# Fitting a helical minibinder to an aspartate aminotransferase family protein

This site posed a problem of mixed chemistry. Greasy side chains, which favor burial, lay among arginines and other polar groups, which need water or a suitable partner. The target was an aspartate aminotransferase family protein from Actinomycetota, possibly a single domain, and the binder had 85 residues.

Target: MEQTLAVAAGAEEAIGRLDYVEMVRPRQLSVVTFRRIGWTPQEYQEWSESLLRAHFAFVTPTRHGEETVARFAIVNPRTTREDIVAILETMA

Starting binder: SNSPADQAMKQYFFNRVRAIFVNAIENDVKDKKIAKKLIKKVLKKIKKFYKETDYDSKDEKKFMEKLGPFMKKTFKLIDDVAANQ

Backbone model:
Amino acid sequence: MEQTLAVAAGAEEAIGRLDYVEMVRPRQLSVVTFRRIGWTPQEYQEWSESLLRAHFAFVTPTRHGEETVARFAIVNPRTTREDIVAILETMA
Amino acid sequence: SNSPADQAMKQYFFNRVRAIFVNAIENDVKDKKIAKKLIKKVLKKIKKFYKETDYDSKDEKKFMEKLGPFMKKTFKLIDDVAANQ
Repeated sequence: MEQTLAVAAGAEEAIGRLDYVEMVRPRQLSVVTFRRIGWTPQEYQEWSESLLRAHFAFVTPTRHGEETVARFAIVNPRTTREDIVAILETMA
Repeated sequence: SNSPADQAMKQYFFNRVRAIFVNAIENDVKDKKIAKKLIKKVLKKIKKFYKETDYDSKDEKKFMEKLGPFMKKTFKLIDDVAANQ
């Protein structure tokens, strides 16, 4: 079972390798805040609503300054890096 | 479930939830008086939710269906306070 902090670090690393997302600030414990490049607030809203309620991460858009951005809150110790990569792929 | 393993897992979830929200408040709520007050309020909400919500490892989906809305509401409370200071 991976710890939530290790999975969050892996999420940060995966975001750093993708060209359509980027971190907006260093992760804070198991909360990962990042943007999907070019998305509007409506696109974040539709994306977060279209995701099945994830048993492994909670996706809640938030504000970074005046910008709407994505936020993962990883609390389930059973969450894997594969789970996170799958969510990121829905954002491509 | 009252099993020791289920109670330990429930405690782990709420330790994580507590840490996440306290950290978010400390980072996002600039006025320290407001932040301390909000932390106390959020800790009370977490304690109440912990006492009222059952965790059963055989049906973790049911627990997550309750935890999800709680997390969303609590983040919204924090975000609203941060935006309004």

The binder's first helix lay against target V31 and the loop spanning V75 to P77, while its third crossed strand residues including F58, T60 and R71. Each variant was compared with the reference, the best design up to that point. All structures and binding outcomes were computed, and none was measured.

## 1. F75I

Swapping in F75I gave a far weaker predicted binder. Binder F75, in the third helix, had rested against target R71 and A73, and the isoleucine variant had no reliable pose. A flat ring can lie along an arginine in a way that a shorter, branched side chain probably could not.

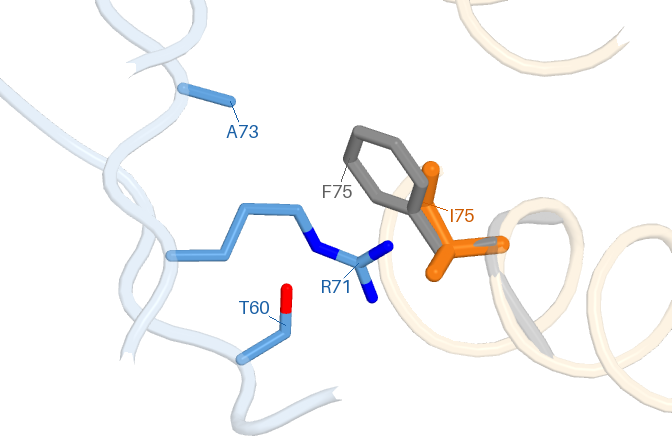
F75I overlaid on the earlier pose near target T60, R71 and A73, with the old side chain gray, the new one orange and target residues blue. Only one of the repeated predictions is pictured each time, with dashes for its possible hydrogen bonds; the text counts only contacts that most of the models share.

## 2. R16V

With R16V in place, the target was predicted to be engaged better. In the first helix, arginine had touched target V75. Valine kept that contact and added target M1, whose backbone also gained a hydrogen bond from binder Y12. A compact hydrophobe plausibly suited these nonpolar neighbors better than a long, charged side chain. This variant became the reference.

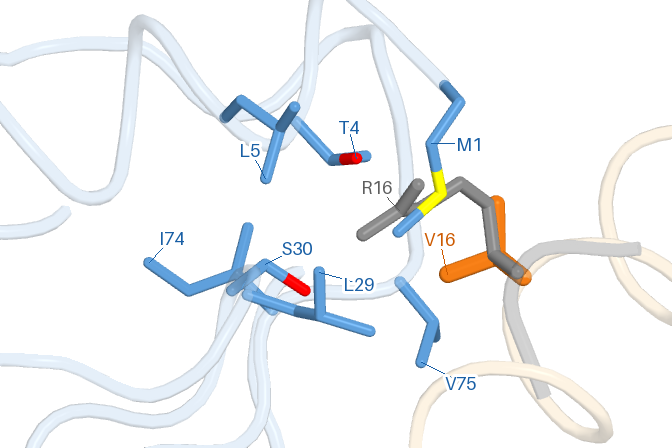
R16V near target M1, L29, I74 and V75.

## 3. E26Q

The variant carrying E26Q roughly matched the reference in predicted binding. Neither side chain at this first-helix position held a steady contact with the target, so the lost charge apparently mattered little. The swap was not kept.

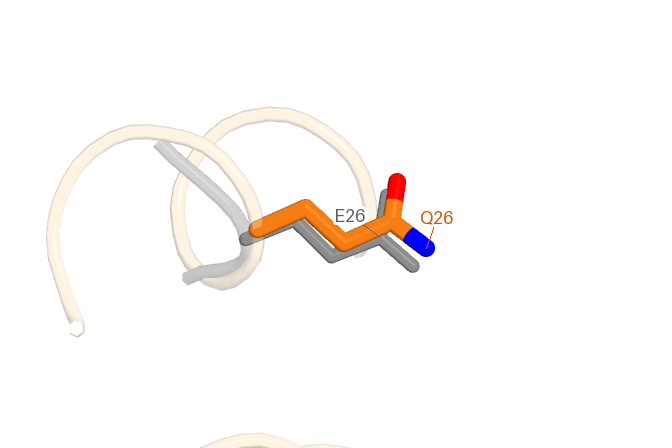
E26Q, with no target residue near enough to draw.

## 4. F13Y + V16A

After F13Y + V16A, the binder showed a loss in predicted affinity. Binder F13 had covered target V75, N76 and P77, but tyrosine kept only P77, and alanine at 16 lost both M1 and V75. Binder Y12 and M71 made new contacts with target V75, evidently without compensating. Either the added hydroxyl or the smaller side chain could have been responsible.

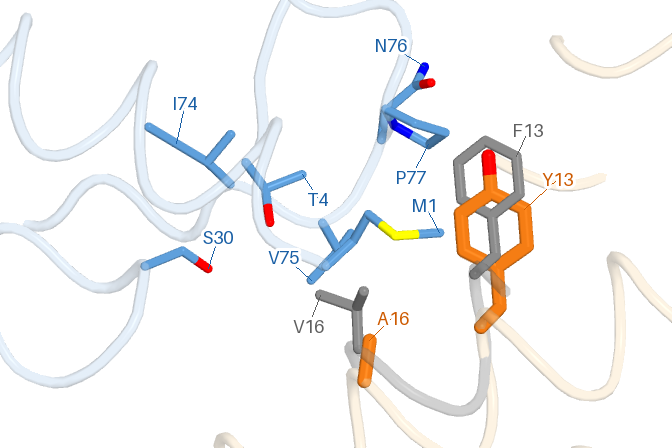
F13Y + V16A near target M1, V75, N76 and P77.

## 5. E65L

Swapping in E65L left predicted binding about the same. In the third helix, glutamate had leaned on target H55, whereas leucine only grazed target L52. Extra hydrophobicity seemed to earn little with so little to bury, and the reference stood.

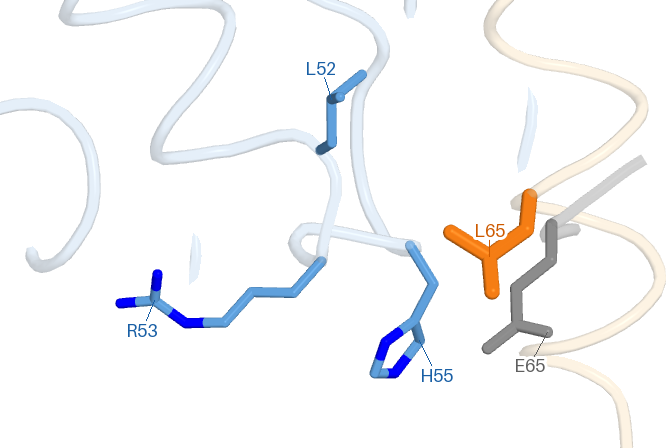
E65L near target L52, R53 and H55.

## 6. D28W

With D28W in place, the modelled engagement was worse. Binder D28, in the first helix, had formed a salt bridge with target R25. Tryptophan instead hydrogen-bonded to target Q28 and lay against target R71, which apparently did not repay the loss of the charge pair.

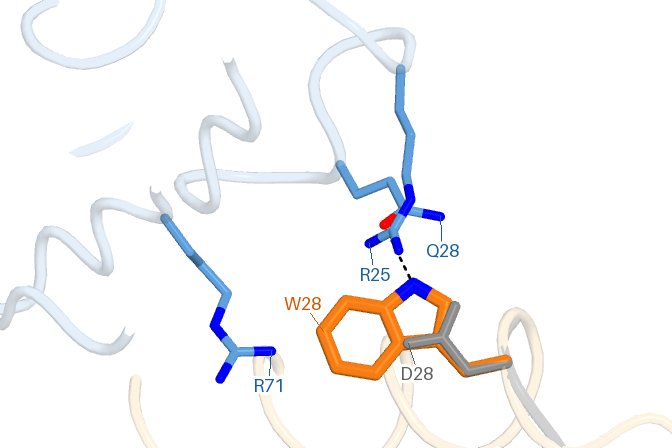
D28W near target R25, Q28 and R71.

## 7. E65T

The binder carrying E65T was predicted to perform much like the reference and was set aside. Threonine only brushed target H55, where glutamate had made fuller contact. Together with the leucine result, this suggested a tolerant position on the rim of the interface.

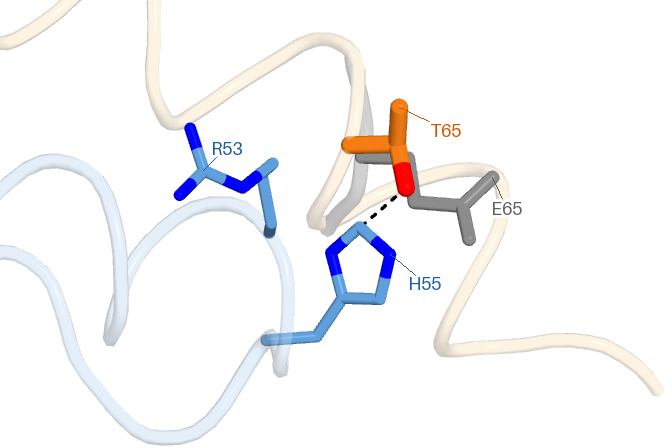
E65T near target R53 and H55.

## 8. V16A + A24E

After V16A + A24E, computed affinity fell. Alanine at 16 kept target V75 but lost M1. Glutamate at 24, where alanine had made no steady contact, formed salt bridges with target R25 and R71. Binder Y55 also gained a hydrogen bond to target R78, while binder N27 lost target Q28.

New charge pairs thus did not guarantee improvement, perhaps because they cost solvation. V16A was common to this variant and variant 4, making it a suspect, though it was never tested alone.

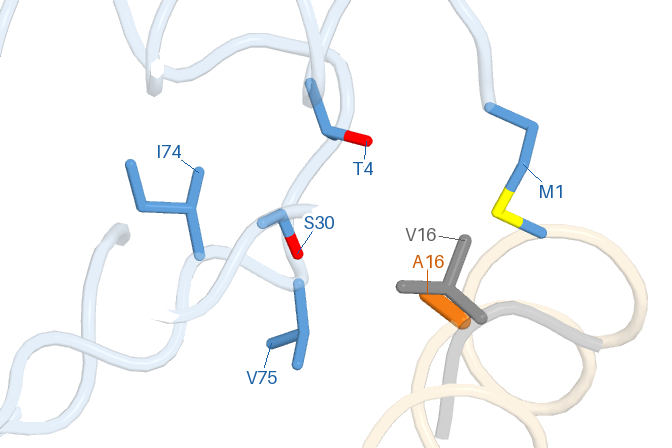
V16A near target M1, I74 and V75.

## 9. M64Y

Swapping in M64Y produced a weaker predicted binder. The third-helix methionine had touched target H55 and F58. Tyrosine kept H55 and hydrogen-bonded to target N76 but gave up F58, suggesting that flexible, nonpolar packing on that ring was worth more than the polar bond.

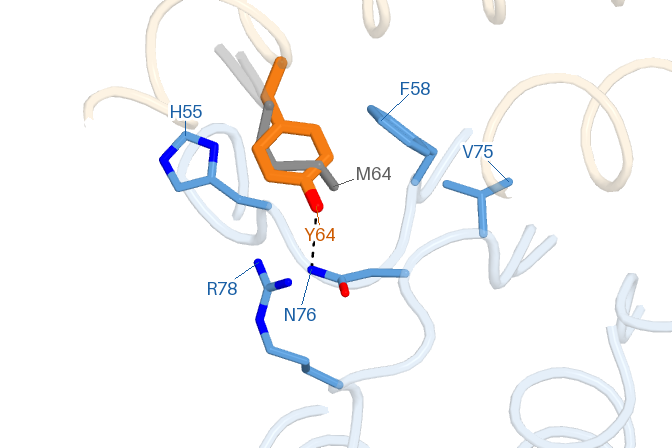
M64Y near target H55, F58 and N76.

## 10. K61M

With K61M in place, predicted binding was far worse. Binder K61, in the third helix, had rested on target H55, and the variant had no trustworthy pose. Methionine offers similar reach without the charge, so the charge may have mattered, but that contact alone did not explain so large a drop.

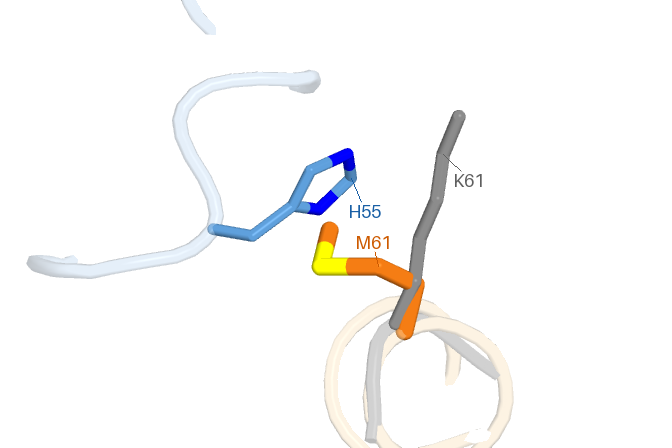
K61M overlaid on the earlier pose near target H55.

## 11. N23R

The variant carrying N23R fell far short of the reference in predicted binding. Binder N23, in the first helix, had sat against target L29, and with arginine no dependable pose emerged. A long cation may have been hard to fit beside a leucine, on a target already rich in arginines.

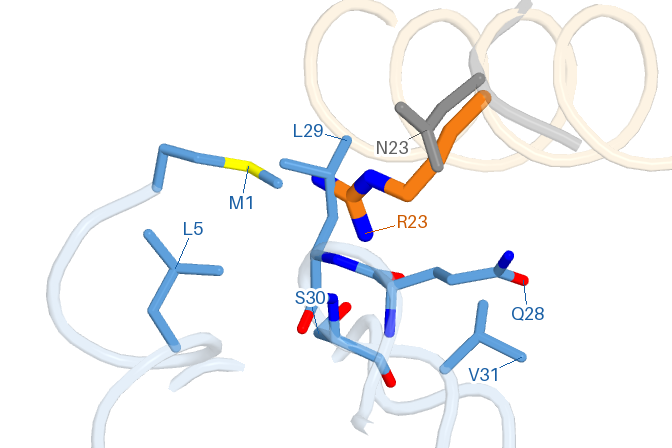
N23R overlaid on the earlier pose near target Q28, L29, S30 and V31.

## 12. Y12K

After Y12K, the binder showed a gain in predicted affinity. The first-helix tyrosine had touched target M1, T4 and P77 and hydrogen-bonded to the M1 backbone, whereas lysine barely reached P77. Binder V17 now met target V75, and binder K72 left target T60.

The contacts did not readily explain the gain, although removing the ring may have let the helix settle differently. This variant, which retained R16V, became the reference.

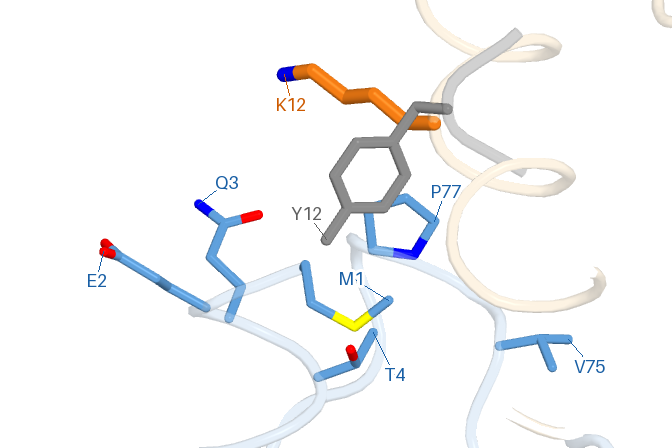
Y12K near target M1, T4 and P77.

## 13. I46N

Swapping in I46N weakened predicted binding. Neither residue at this second-helix position steadily touched the target, and binder M71 actually gained a contact with target V75. The cause was probably indirect, since asparagine is polar and a poor helix former and could have unsettled the binder's fold.

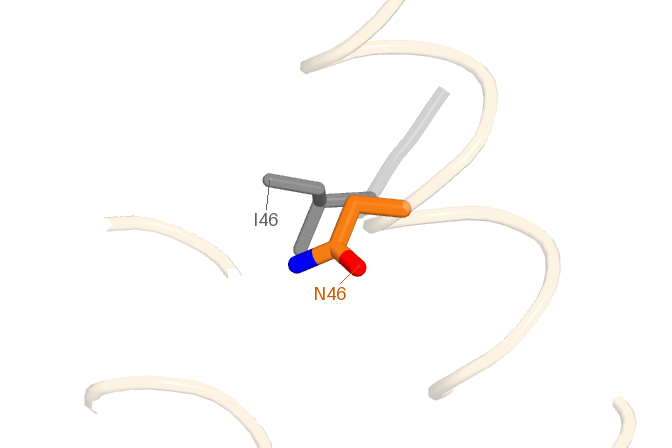
I46N, with no target residue in drawing range.

## 14. M71F + D79A

With M71F + D79A in place, the target was predicted to be engaged far worse. In the third helix, binder M71 had rested on target F58, and binder D79 had formed a salt bridge with target R71. The variant gave no credible pose. Crowding by the rigid ring, loss of the charge pair, or both could have been to blame.

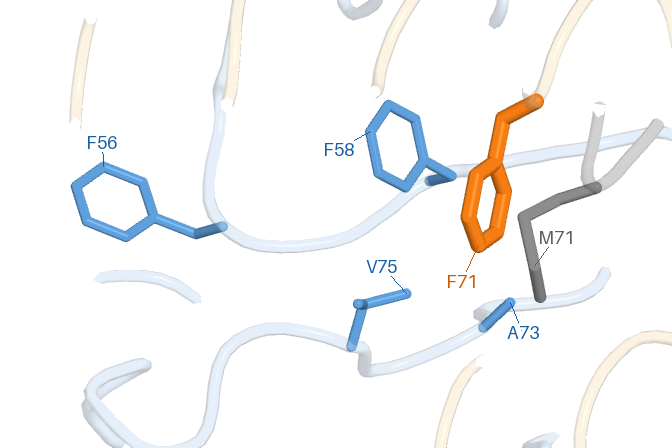
M71F near target F56, F58, A73 and V75.

## 15. E60L

The binder carrying E60L underperformed the reference in predicted binding. The third-helix glutamate had hydrogen-bonded to target N76 and formed a salt bridge with target R78. Leucine could do neither and only skimmed N76, which likely accounted for the loss.

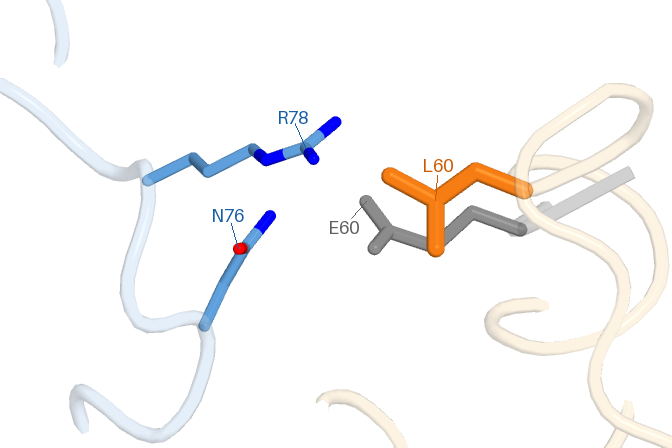
E60L near target N76 and R78.

## 16. F13H

After F13H, predicted affinity dropped steeply. Histidine kept target V75 and P77 but lost N76, while binder E60 and E65 gained packing against target R78 and H55, respectively. The contact changes were modest for such a fall. As with tyrosine in variant 4, a more polar ring may have suited this largely nonpolar patch poorly.

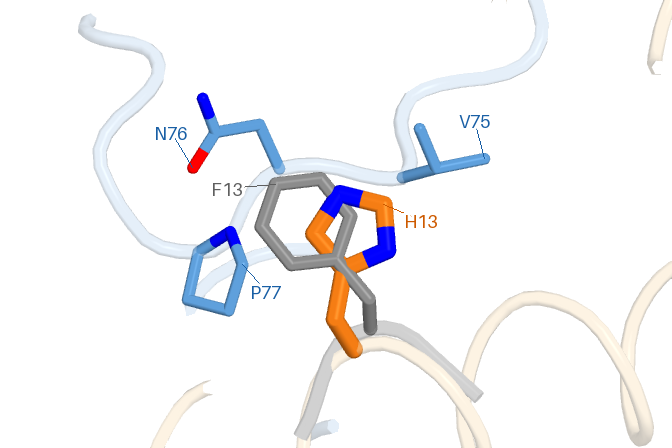
F13H near target V75, N76 and P77.

## 17. A24Q + I39K

Swapping in A24Q + I39K gave a stronger predicted binder. Glutamine in the first helix just reached target R71, where alanine had made no steady contact. Position 39, in the second helix, had no steady target contact before or after, and binder F75 gained target T60. A small adjustment of the helices was a possible cause, but neither swap could be credited alone. Both were kept.

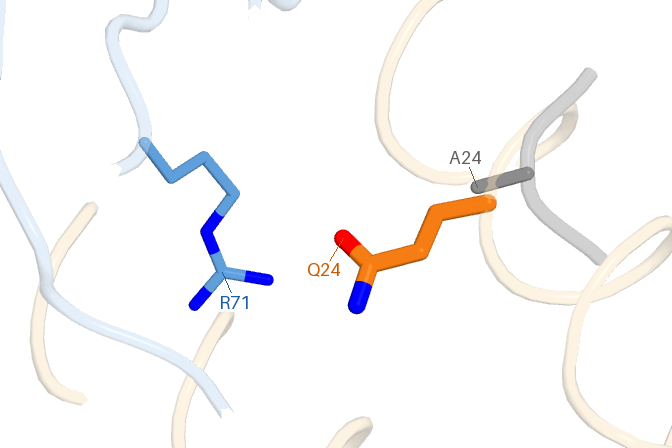
A24Q near target R71.

## The final design

The best design combined Y12K + R16V + A24Q + I39K. It had a confidently modelled interface and was predicted to bind far better than the start.

Final binder: SNSPADQAMKQKFFNVVRAIFVNQIENDVKDKKIAKKLKKKVLKKIKKFYKETDYDSKDEKKFMEKLGPFMKKTFKLIDDVAANQ

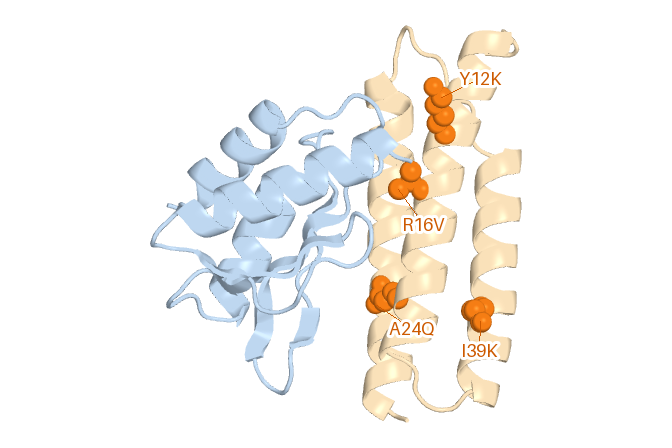
The final complex, with the target pale blue, the binder pale orange and side chains differing from the start as orange spheres.

## What this target wanted

The predictions favored nonpolar cover for the target's nonpolar patches. Binder F13, V16 and V17 gathered around target V75, with phenylalanine preferred at 13 and a compact hydrophobe at 16. Binder M64, L67 and M71 covered target F58, and the ring of binder F75 lay against target T60, R71 and A73.

They also favored acids facing the arginines, with binder D28, E60 and D79 paired to target R25, R78 and R71, respectively, although D79 was never changed alone. In the binder, lysine was preferred at 12 and 61, asparagine at 23 and isoleucine at 46, while 26 and 65 tolerated the swaps tried.

The changes to avoid, by these predictions, were polar rings at binder position 13, a smaller branched side chain at 75, arginine at 23, methionine at 61, and trading an established salt bridge or the packing on target F58 for new contacts elsewhere.